Q: The target is 6-carboxy-5,6,7,8-tetrahydropterin synthase from Liquorilactobacillus, with this sequence: MANLVFSYRIKSFFNASHAIRWDSGIGQRHSHTWEVNCEFRSQQGQTVVFKDLEDKLNNIFQKFSGSFLNQLEYFQEINPTVENVAVWLYKLVTPAVETLKVRLIRLEVAESPTRSYCISVVD

The starting design is a 68-residue minibinder: SDLSPEEYEQAKKELNWYIYHSKNLALQIVDKLKANGGSAEGDPELQQMMALNEEYFDKIFEYWQQMQ

Structure prediction before any mutation:
Amino acid sequence: MANLVFSYRIKSFFNASHAIRWDSGIGQRHSHTWEVNCEFRSQQGQTVVFKDLEDKLNNIFQKFSGSFLNQLEYFQEINPTVENVAVWLYKLVTPAVETLKVRLIRLEVAESPTRSYCISVVD
Amino acid sequence: SDLSPEEYEQAKKELNWYIYHSKNLALQIVDKLKANGGSAEGDPELQQMMALNEEYFDKIFEYWQQMQ
């Protein structure tokens, strides 16, 4: 019989702008409603309440809505590409959910309705 | 930057003003997107809010560039 693995997936949003730095200088400003899909797995197989996860994520993402990402400290020396934004969000979410005894196993950042960058944690 | 200290502080004040208003509007945009299932299609009020926030983002970028 197959071993079942359960996970929790939550879609979150924040609205922010960014500009990519090129060798020739700062690029055009773009704005996104950043759609972020986070997948969590309980560390011990315990039931986790979706609202508790949602509250943690909303607390993080509401801080960055309306931001110009290049102004944030993290992006002073790091280009705010979609890939680097995904890594940045992974670093914010992982510790924020630790008290719920879950781990973030996948994070997806939508660049457009049809394109997303994905981070997966390999066990 | 090419700005005098006085000009720099004024640009910083303008930047902060637009960030404050963009944040308030962006939070409302996110709330409406969630209520609409992730889409602005068929919601002219949400589309107008997004267009206004584009103007705020333009100003934010403009002042940020001046300060660089």

Where does it sit?

A: Every structure and effect described here comes from a computed prediction of the interface, not from measurement. The binder's first helix lies across target strand residues Phe13 and Asn15, helix residue Gln62, and loop residues Ser65 and Gly66. Its second helix sets aromatic rings against target Ser17, Ile26, Arg29 and Phe68, and two acidic side chains pair with that arginine.

Q: Each trial alters the working design, the best binder so far. Would Q28K+F57W bind less well than the start?

A: Yes, it is predicted to bind far less well. Binder position 28 has no steady target contact either way. Trp57 keeps the phenylalanine's packing and adds hydrogen bonds to target Ser17 and the Gly66 backbone, but the first helix loses packing against target Phe13, Asn15 and Ser65. Those losses may outweigh the gain, though neither substitution is isolated.

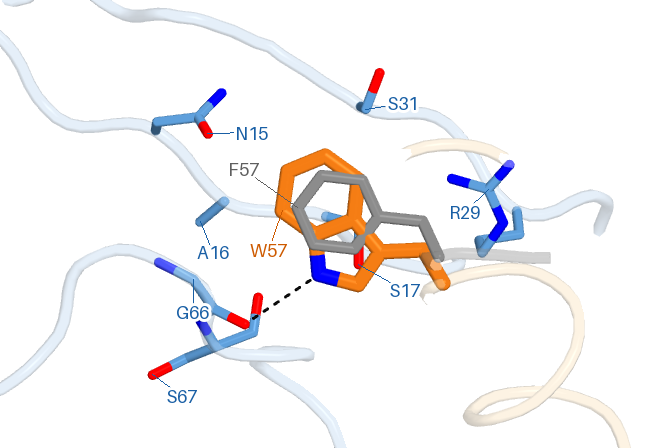
F57W is shown with the old side chain gray, the new one orange, and target residues including Ser17, Arg29 and Gly66 blue. Throughout, dashed lines are the polar contacts of just the one model drawn; the text goes by what most predictions agree on, which may be fewer bonds.

Q: Does V30F+N53D weaken or strengthen binding?

A: It sharply weakens predicted binding. In the working design, Val30 rests on target Phe13 and Phe14, and binder Asn53 hydrogen-bonds to target Asn15. The variant has no reliable placement, so crowding by the ring or a poorly accommodated charge is only conjecture.

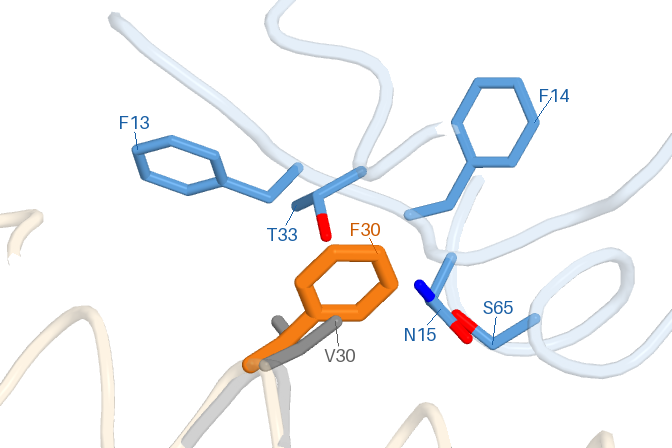
V30F is overlaid on the earlier design's pose near target Phe13, Phe14 and Asn15.

Q: Does I19V+N53E strengthen or weaken the complex?

A: It greatly weakens the modelled complex. Binder Ile19 only grazes target Gly66 and Gln71, while Asn53, the partner of target Asn15, again becomes acidic. The new pose is uncertain, but the two trials together suggest that negative charge suits position 53 poorly.

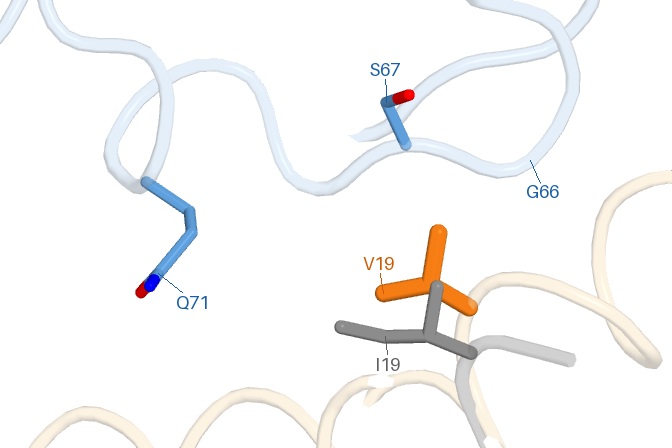
I19V appears beside target Gly66, Ser67 and Gln71.

Q: Is E54G+F57L predicted to strengthen or weaken binding?

A: It is predicted to weaken it severely. Binder Glu54 forms a salt bridge with target Arg29 and a hydrogen bond with target Ser31, and glycine can make neither. Leucine also lacks the flat face that binder Phe57 spreads over target Asn15 through Ser17. Either loss could matter, and no dependable pose emerges.

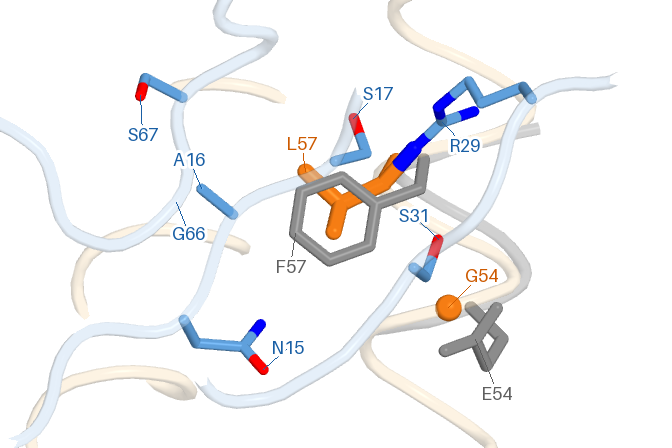
E54G+F57L is shown with target Asn15, Ser17, Arg29 and Ser31.

Q: What is the expected outcome of K23T+W64I?

A: Binding is likely much impaired. Binder Lys23 only brushes the target, whereas Trp64 lies against target Ile26, Phe68 and Asn70. Losing that broad ring is a plausible cause, though the substitutions come together and the variant's placement is unresolved.

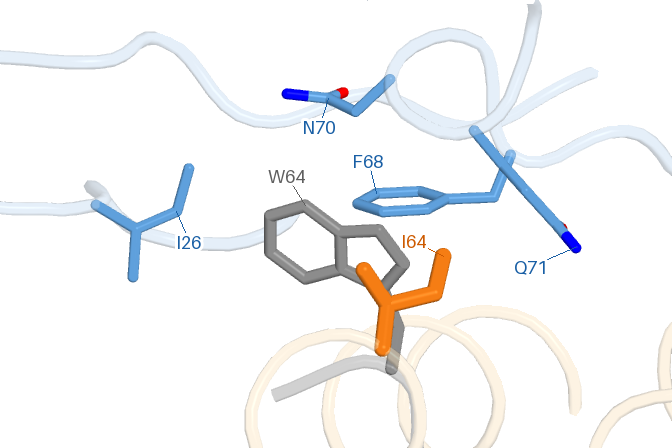
W64I is overlaid on the earlier design's pose near target Ile26, Phe68 and Asn70.

Q: Does binding survive D58W+F61M intact?

A: No, predicted binding falls steeply. Binder Asp58 supplies the other salt bridge to target Arg29, and binder Phe61 nestles among target Ala19, Ile26, Arg29 and Phe68. Removing both charge and ring may undermine this patch, but the new contacts cannot be trusted.

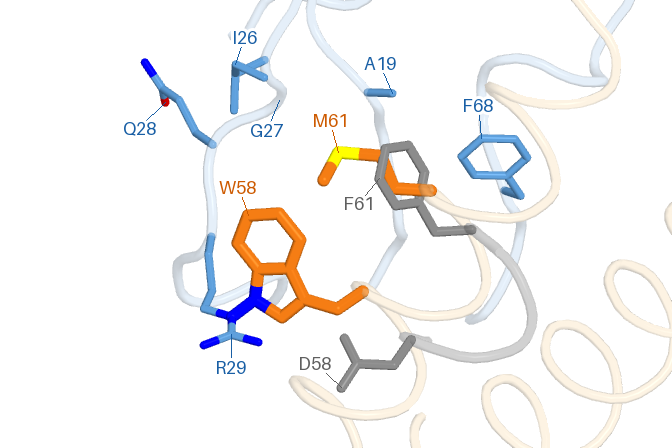
D58W+F61M appears with target Ala19, Ile26, Arg29 and Phe68.

Q: Would I19T+N53Q bind less well than the working design?

A: No, it is predicted to bind far better, and it becomes the working design. Binder Gln53, still a neutral amide, keeps the hydrogen bond to target Asn15, and Thr19 skims target Gln71. Elsewhere, binder Leu15 gains packing on target Gln71, and binder Lys23 meets target Gly66 and hydrogen-bonds to the target Lys63 backbone, although binder Leu27 leaves target Ser65. The first helix may sit better, but neither substitution alone can be credited.

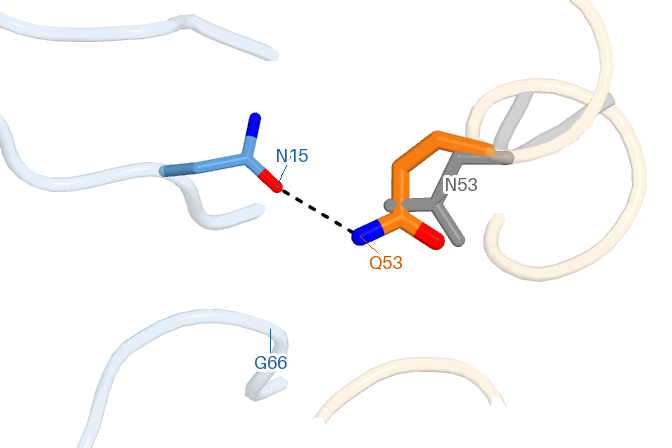
N53Q is shown beside target Asn15 and Gly66.

Q: Does V30N+F57W weaken or strengthen binding?

A: It strengthens predicted binding, and both substitutions carry forward. Binder Asn30 gives up valine's packing on target Phe13, while Trp57 again bonds to target Ser17 and the Gly66 backbone. Binder Thr19 gains a hydrogen bond to target Gln71 and binder Trp64 settles against target Asn70, though some first-helix packing goes. Tryptophan offers a ring NH that phenylalanine lacks, yet Q28K+F57W fares badly, so its value may depend on the accompanying residues.

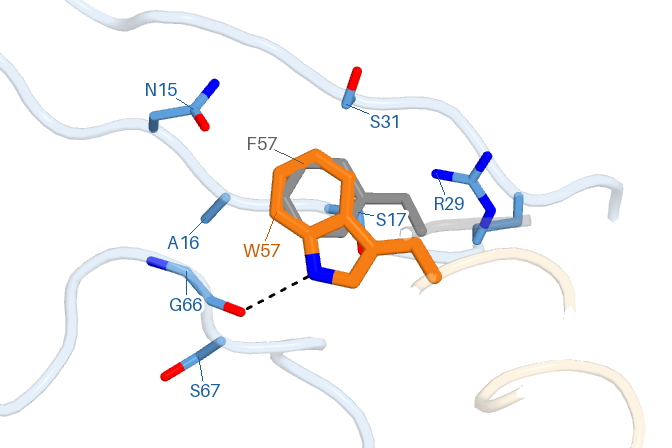
F57W appears among target Asn15, Ser17, Arg29 and Gly66.

Q: Does L33Y+Q53W strengthen or weaken the complex?

A: It weakens the predicted complex considerably. Binder Tyr33 keeps leucine's packing on target Thr33 and adds a hydrogen bond. Trp53 presses against target Asn15 and Gly66, which glutamine by now touches only lightly. These added contacts do not explain the decline.

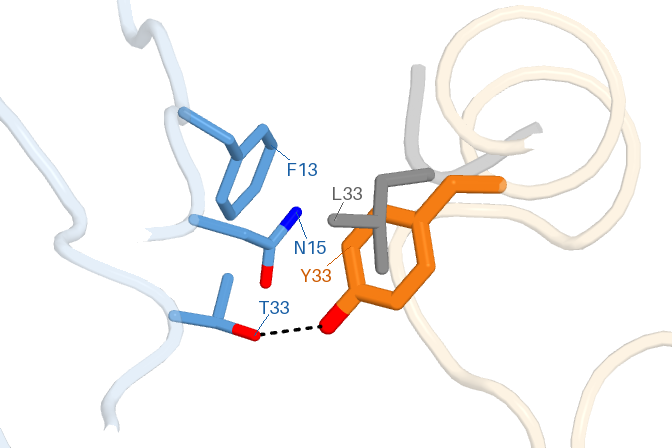
L33Y is shown with target Phe13, Asn15 and Thr33.

Q: Is S22D+I60A predicted to strengthen or weaken binding?

A: It is predicted to weaken it greatly. Binder Asp22 loses serine's hydrogen bond to the target Gly66 backbone, Ala60 loses isoleucine's packing on target Phe68, and the binder adopts a different pose. With a contact gone from each helix, the old arrangement may lack support.

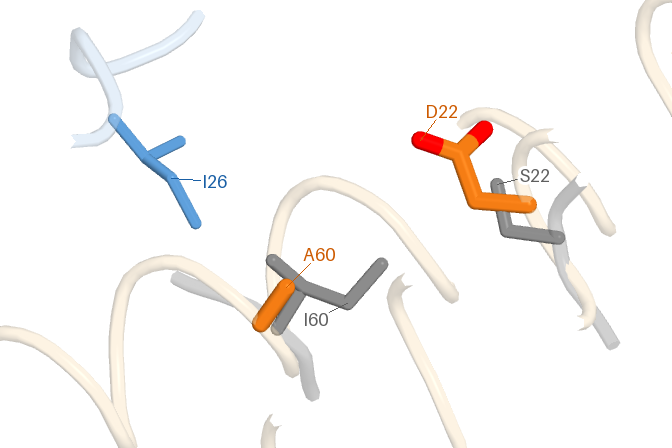
S22D+I60A appears with target Ile26, the old binder overlaid on the new pose.

Q: What outcome is expected for I29V+F61Y?

A: Binding is likely much poorer. Binder position 29 grazes target Asn15 either way. Tyr61 gains a hydrogen bond to the target Gly27 backbone but loses phenylalanine's packing on target Ala19 and Ile26, and binder Leu33 leaves target Thr33. The added hydroxyl may disturb a snug nonpolar fit.

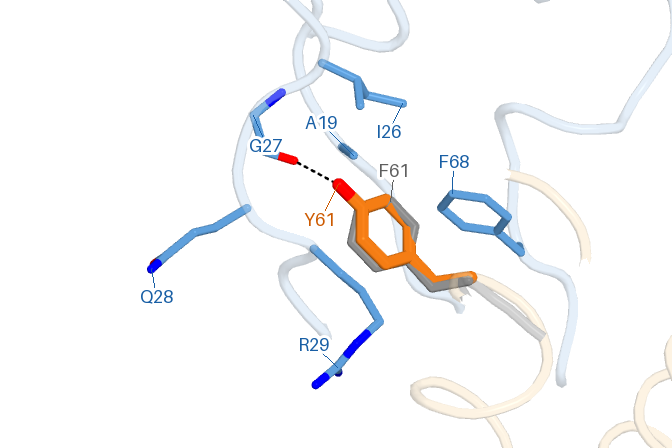
F61Y is shown with target Ala19, Ile26, Gly27 and Phe68.

Q: Does binding survive S22L+Q65I intact?

A: Yes, predicted binding is about the same, and the working design stays unchanged. Binder Leu22 loses serine's bond to target Gly66, but Ile65 lies against target Ile26, which glutamine hardly reaches, and binder Asn30 bonds to the target Phe13 backbone. The gains may offset the loss, so the serine's bond appears dispensable here.

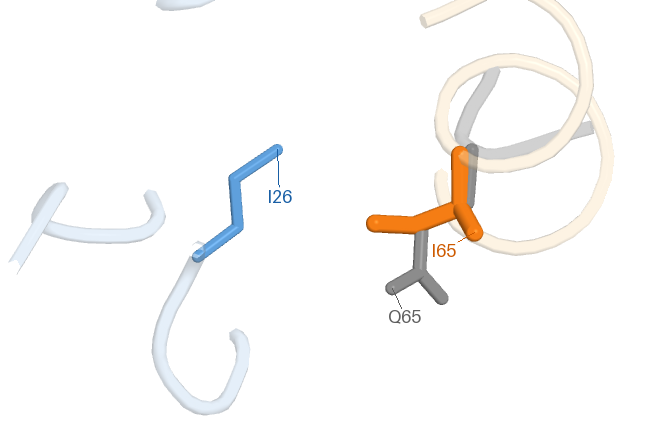
Q65I appears beside target Ile26.

Q: Would I29T+F61Q bind less well than the working design?

A: Yes, far less well in the prediction. Binder Ile29 has little contact to lose, but Phe61 gives up its ring for a polar amide, probably a poor match for target Ala19, Ile26 and Phe68. Without a reliable pose, that remains an inference.

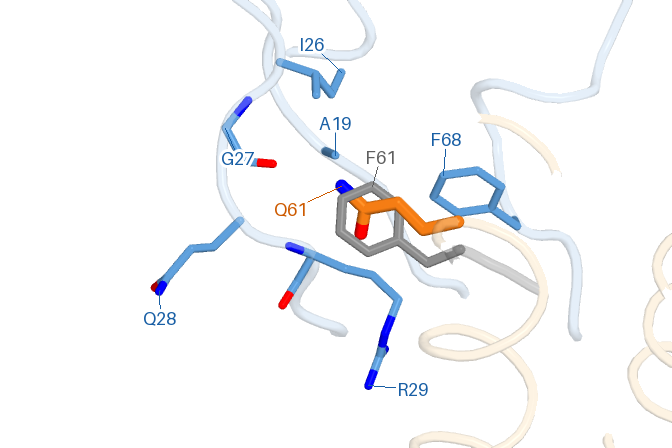
F61Q is overlaid on the earlier design's pose near target Ala19, Ile26 and Phe68.

Q: Does L33S+F61Y weaken or strengthen binding?

A: It markedly weakens computed binding. Binder Ser33 loses leucine's contact with target Thr33. Tyr61 again bonds to the target Gly27 backbone and leaves target Ile26, while binder Trp57 gains a bond to the target Ser67 backbone. Both F61Y variants lose packing on target Ile26 and Thr33, so either loss could be responsible.

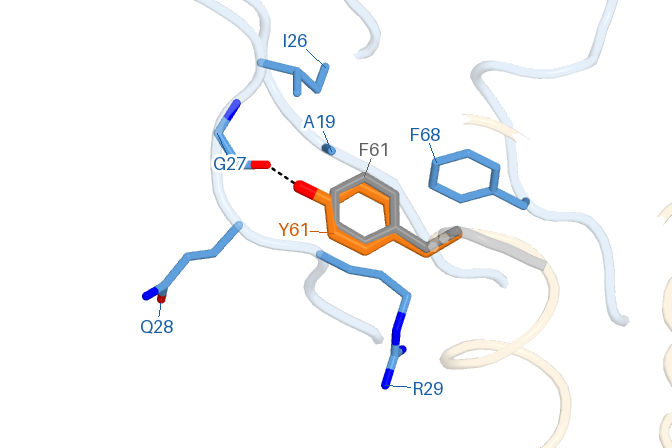
F61Y appears among target Ala19, Gly27, Gln28, Arg29 and Phe68.

Q: Does L15M+E54D strengthen or weaken the complex?

A: It weakens the modelled complex by a wide margin. Binder Met15, like leucine, skims target Gln71, and the shorter Asp54 retains glutamate's links to target Arg29 and Ser31. Binder Leu33 loses its packing on target Thr33, but the contacts offer little else to explain so large a drop.

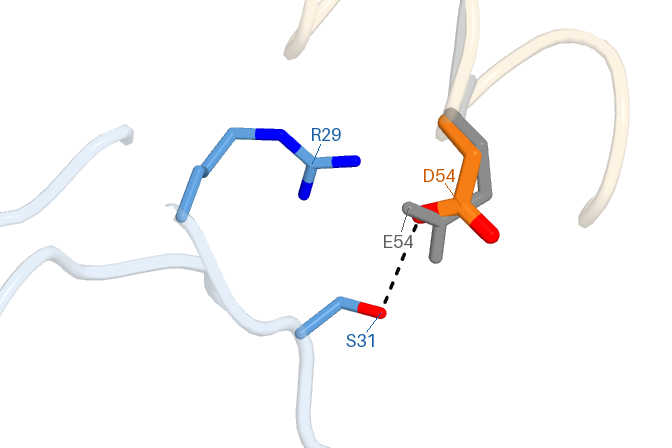
E54D is shown beside target Arg29 and Ser31.

Q: Is A26G+L27A predicted to strengthen or weaken binding?

A: It is predicted to strengthen it, and both substitutions join the working design. Binder Gly26, like alanine, only brushes target Ser65 and Gly66. Binder Ala27 trades leucine's packing on target Gln62 for a hydrogen bond from its own backbone. Binder Asp31 also bonds to that glutamine, and binder Asn30 to target Ser65 and the Phe13 backbone. Smaller side chains may let the helix approach closely enough for these bonds.

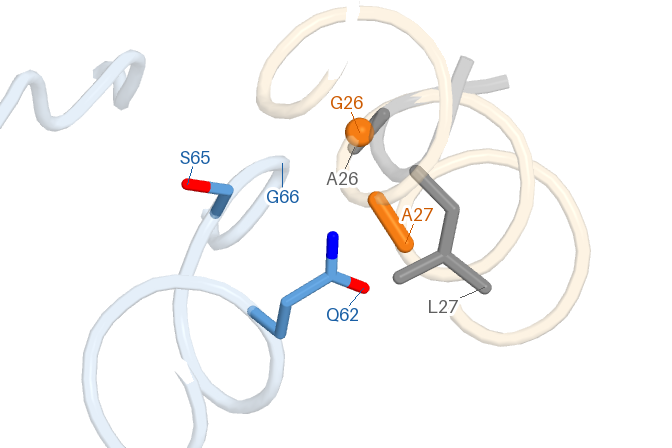
A26G+L27A appears with target Gln62, Ser65 and Gly66.

Q: What is the expected outcome of L15I+N30K?

A: Binding is likely severely impaired. Binder Leu15 is peripheral, whereas Asn30 hydrogen-bonds to target Ser65 and the Phe13 backbone. A long, charged lysine probably cannot replace that compact amide, although the variant's pose is too uncertain to tell.

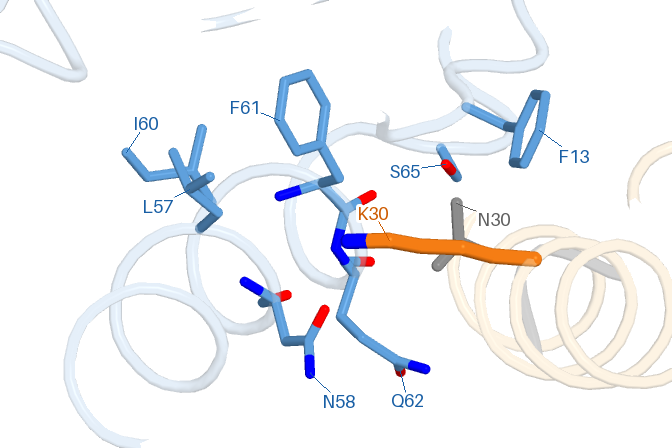
N30K is overlaid on the earlier design's pose near target Phe13, Gln62 and Ser65.

Q: Which design comes out best overall?

A: The one carrying I19T+A26G+L27A+V30N+N53Q+F57W, predicted to bind far better than the start, with a confidently modelled interface: SDLSPEEYEQAKKELNWYTYHSKNLGAQINDKLKANGGSAEGDPELQQMMALQEEYWDKIFEYWQQMQ

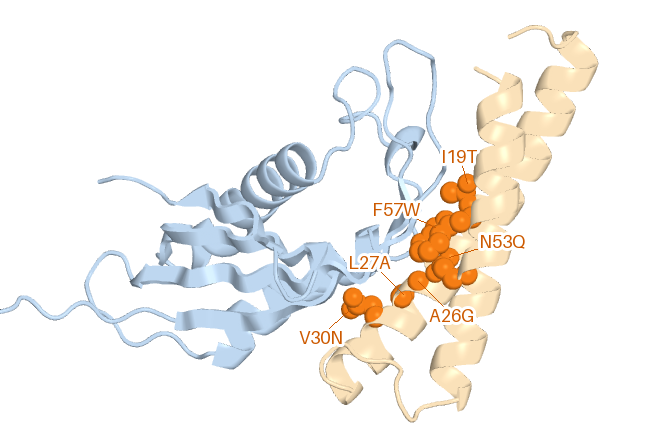
The final complex shows the target pale blue and the binder pale orange, with side chains that differ from the start as orange spheres.

Q: What does this target want from a binder?

A: On the second helix, the predictions favor broad nonpolar side chains. Binder Trp57 covers target Asn15 through Ser17 and hydrogen-bonds to that serine and the target Gly66 and Ser67 backbones. Binder Ile60, Phe61 and Trp64 gather around target Phe68, both rings also reaching target Ile26. Beside them, the binder's acidic Glu54 and Asp58 pair with target Arg29.

On the first helix, they favor small residues at 26 and 27, leucine at 33 against target Phe13 and Thr33, and polar partners: binder Thr19 for target Gln71, Asn30 for target Ser65, and Asp31 for target Gln62. Binder Lys23 and Lys34 add hydrogen bonds to the target's Lys63 backbone and Asn58.

Because substitutions come in pairs, the warnings are tentative. The predictions favor a neutral amide at binder position 53 over an acid or tryptophan. They also disfavor replacing binder Phe61 or Leu33, shrinking positions 54, 60 or 64, and putting lysine at 30.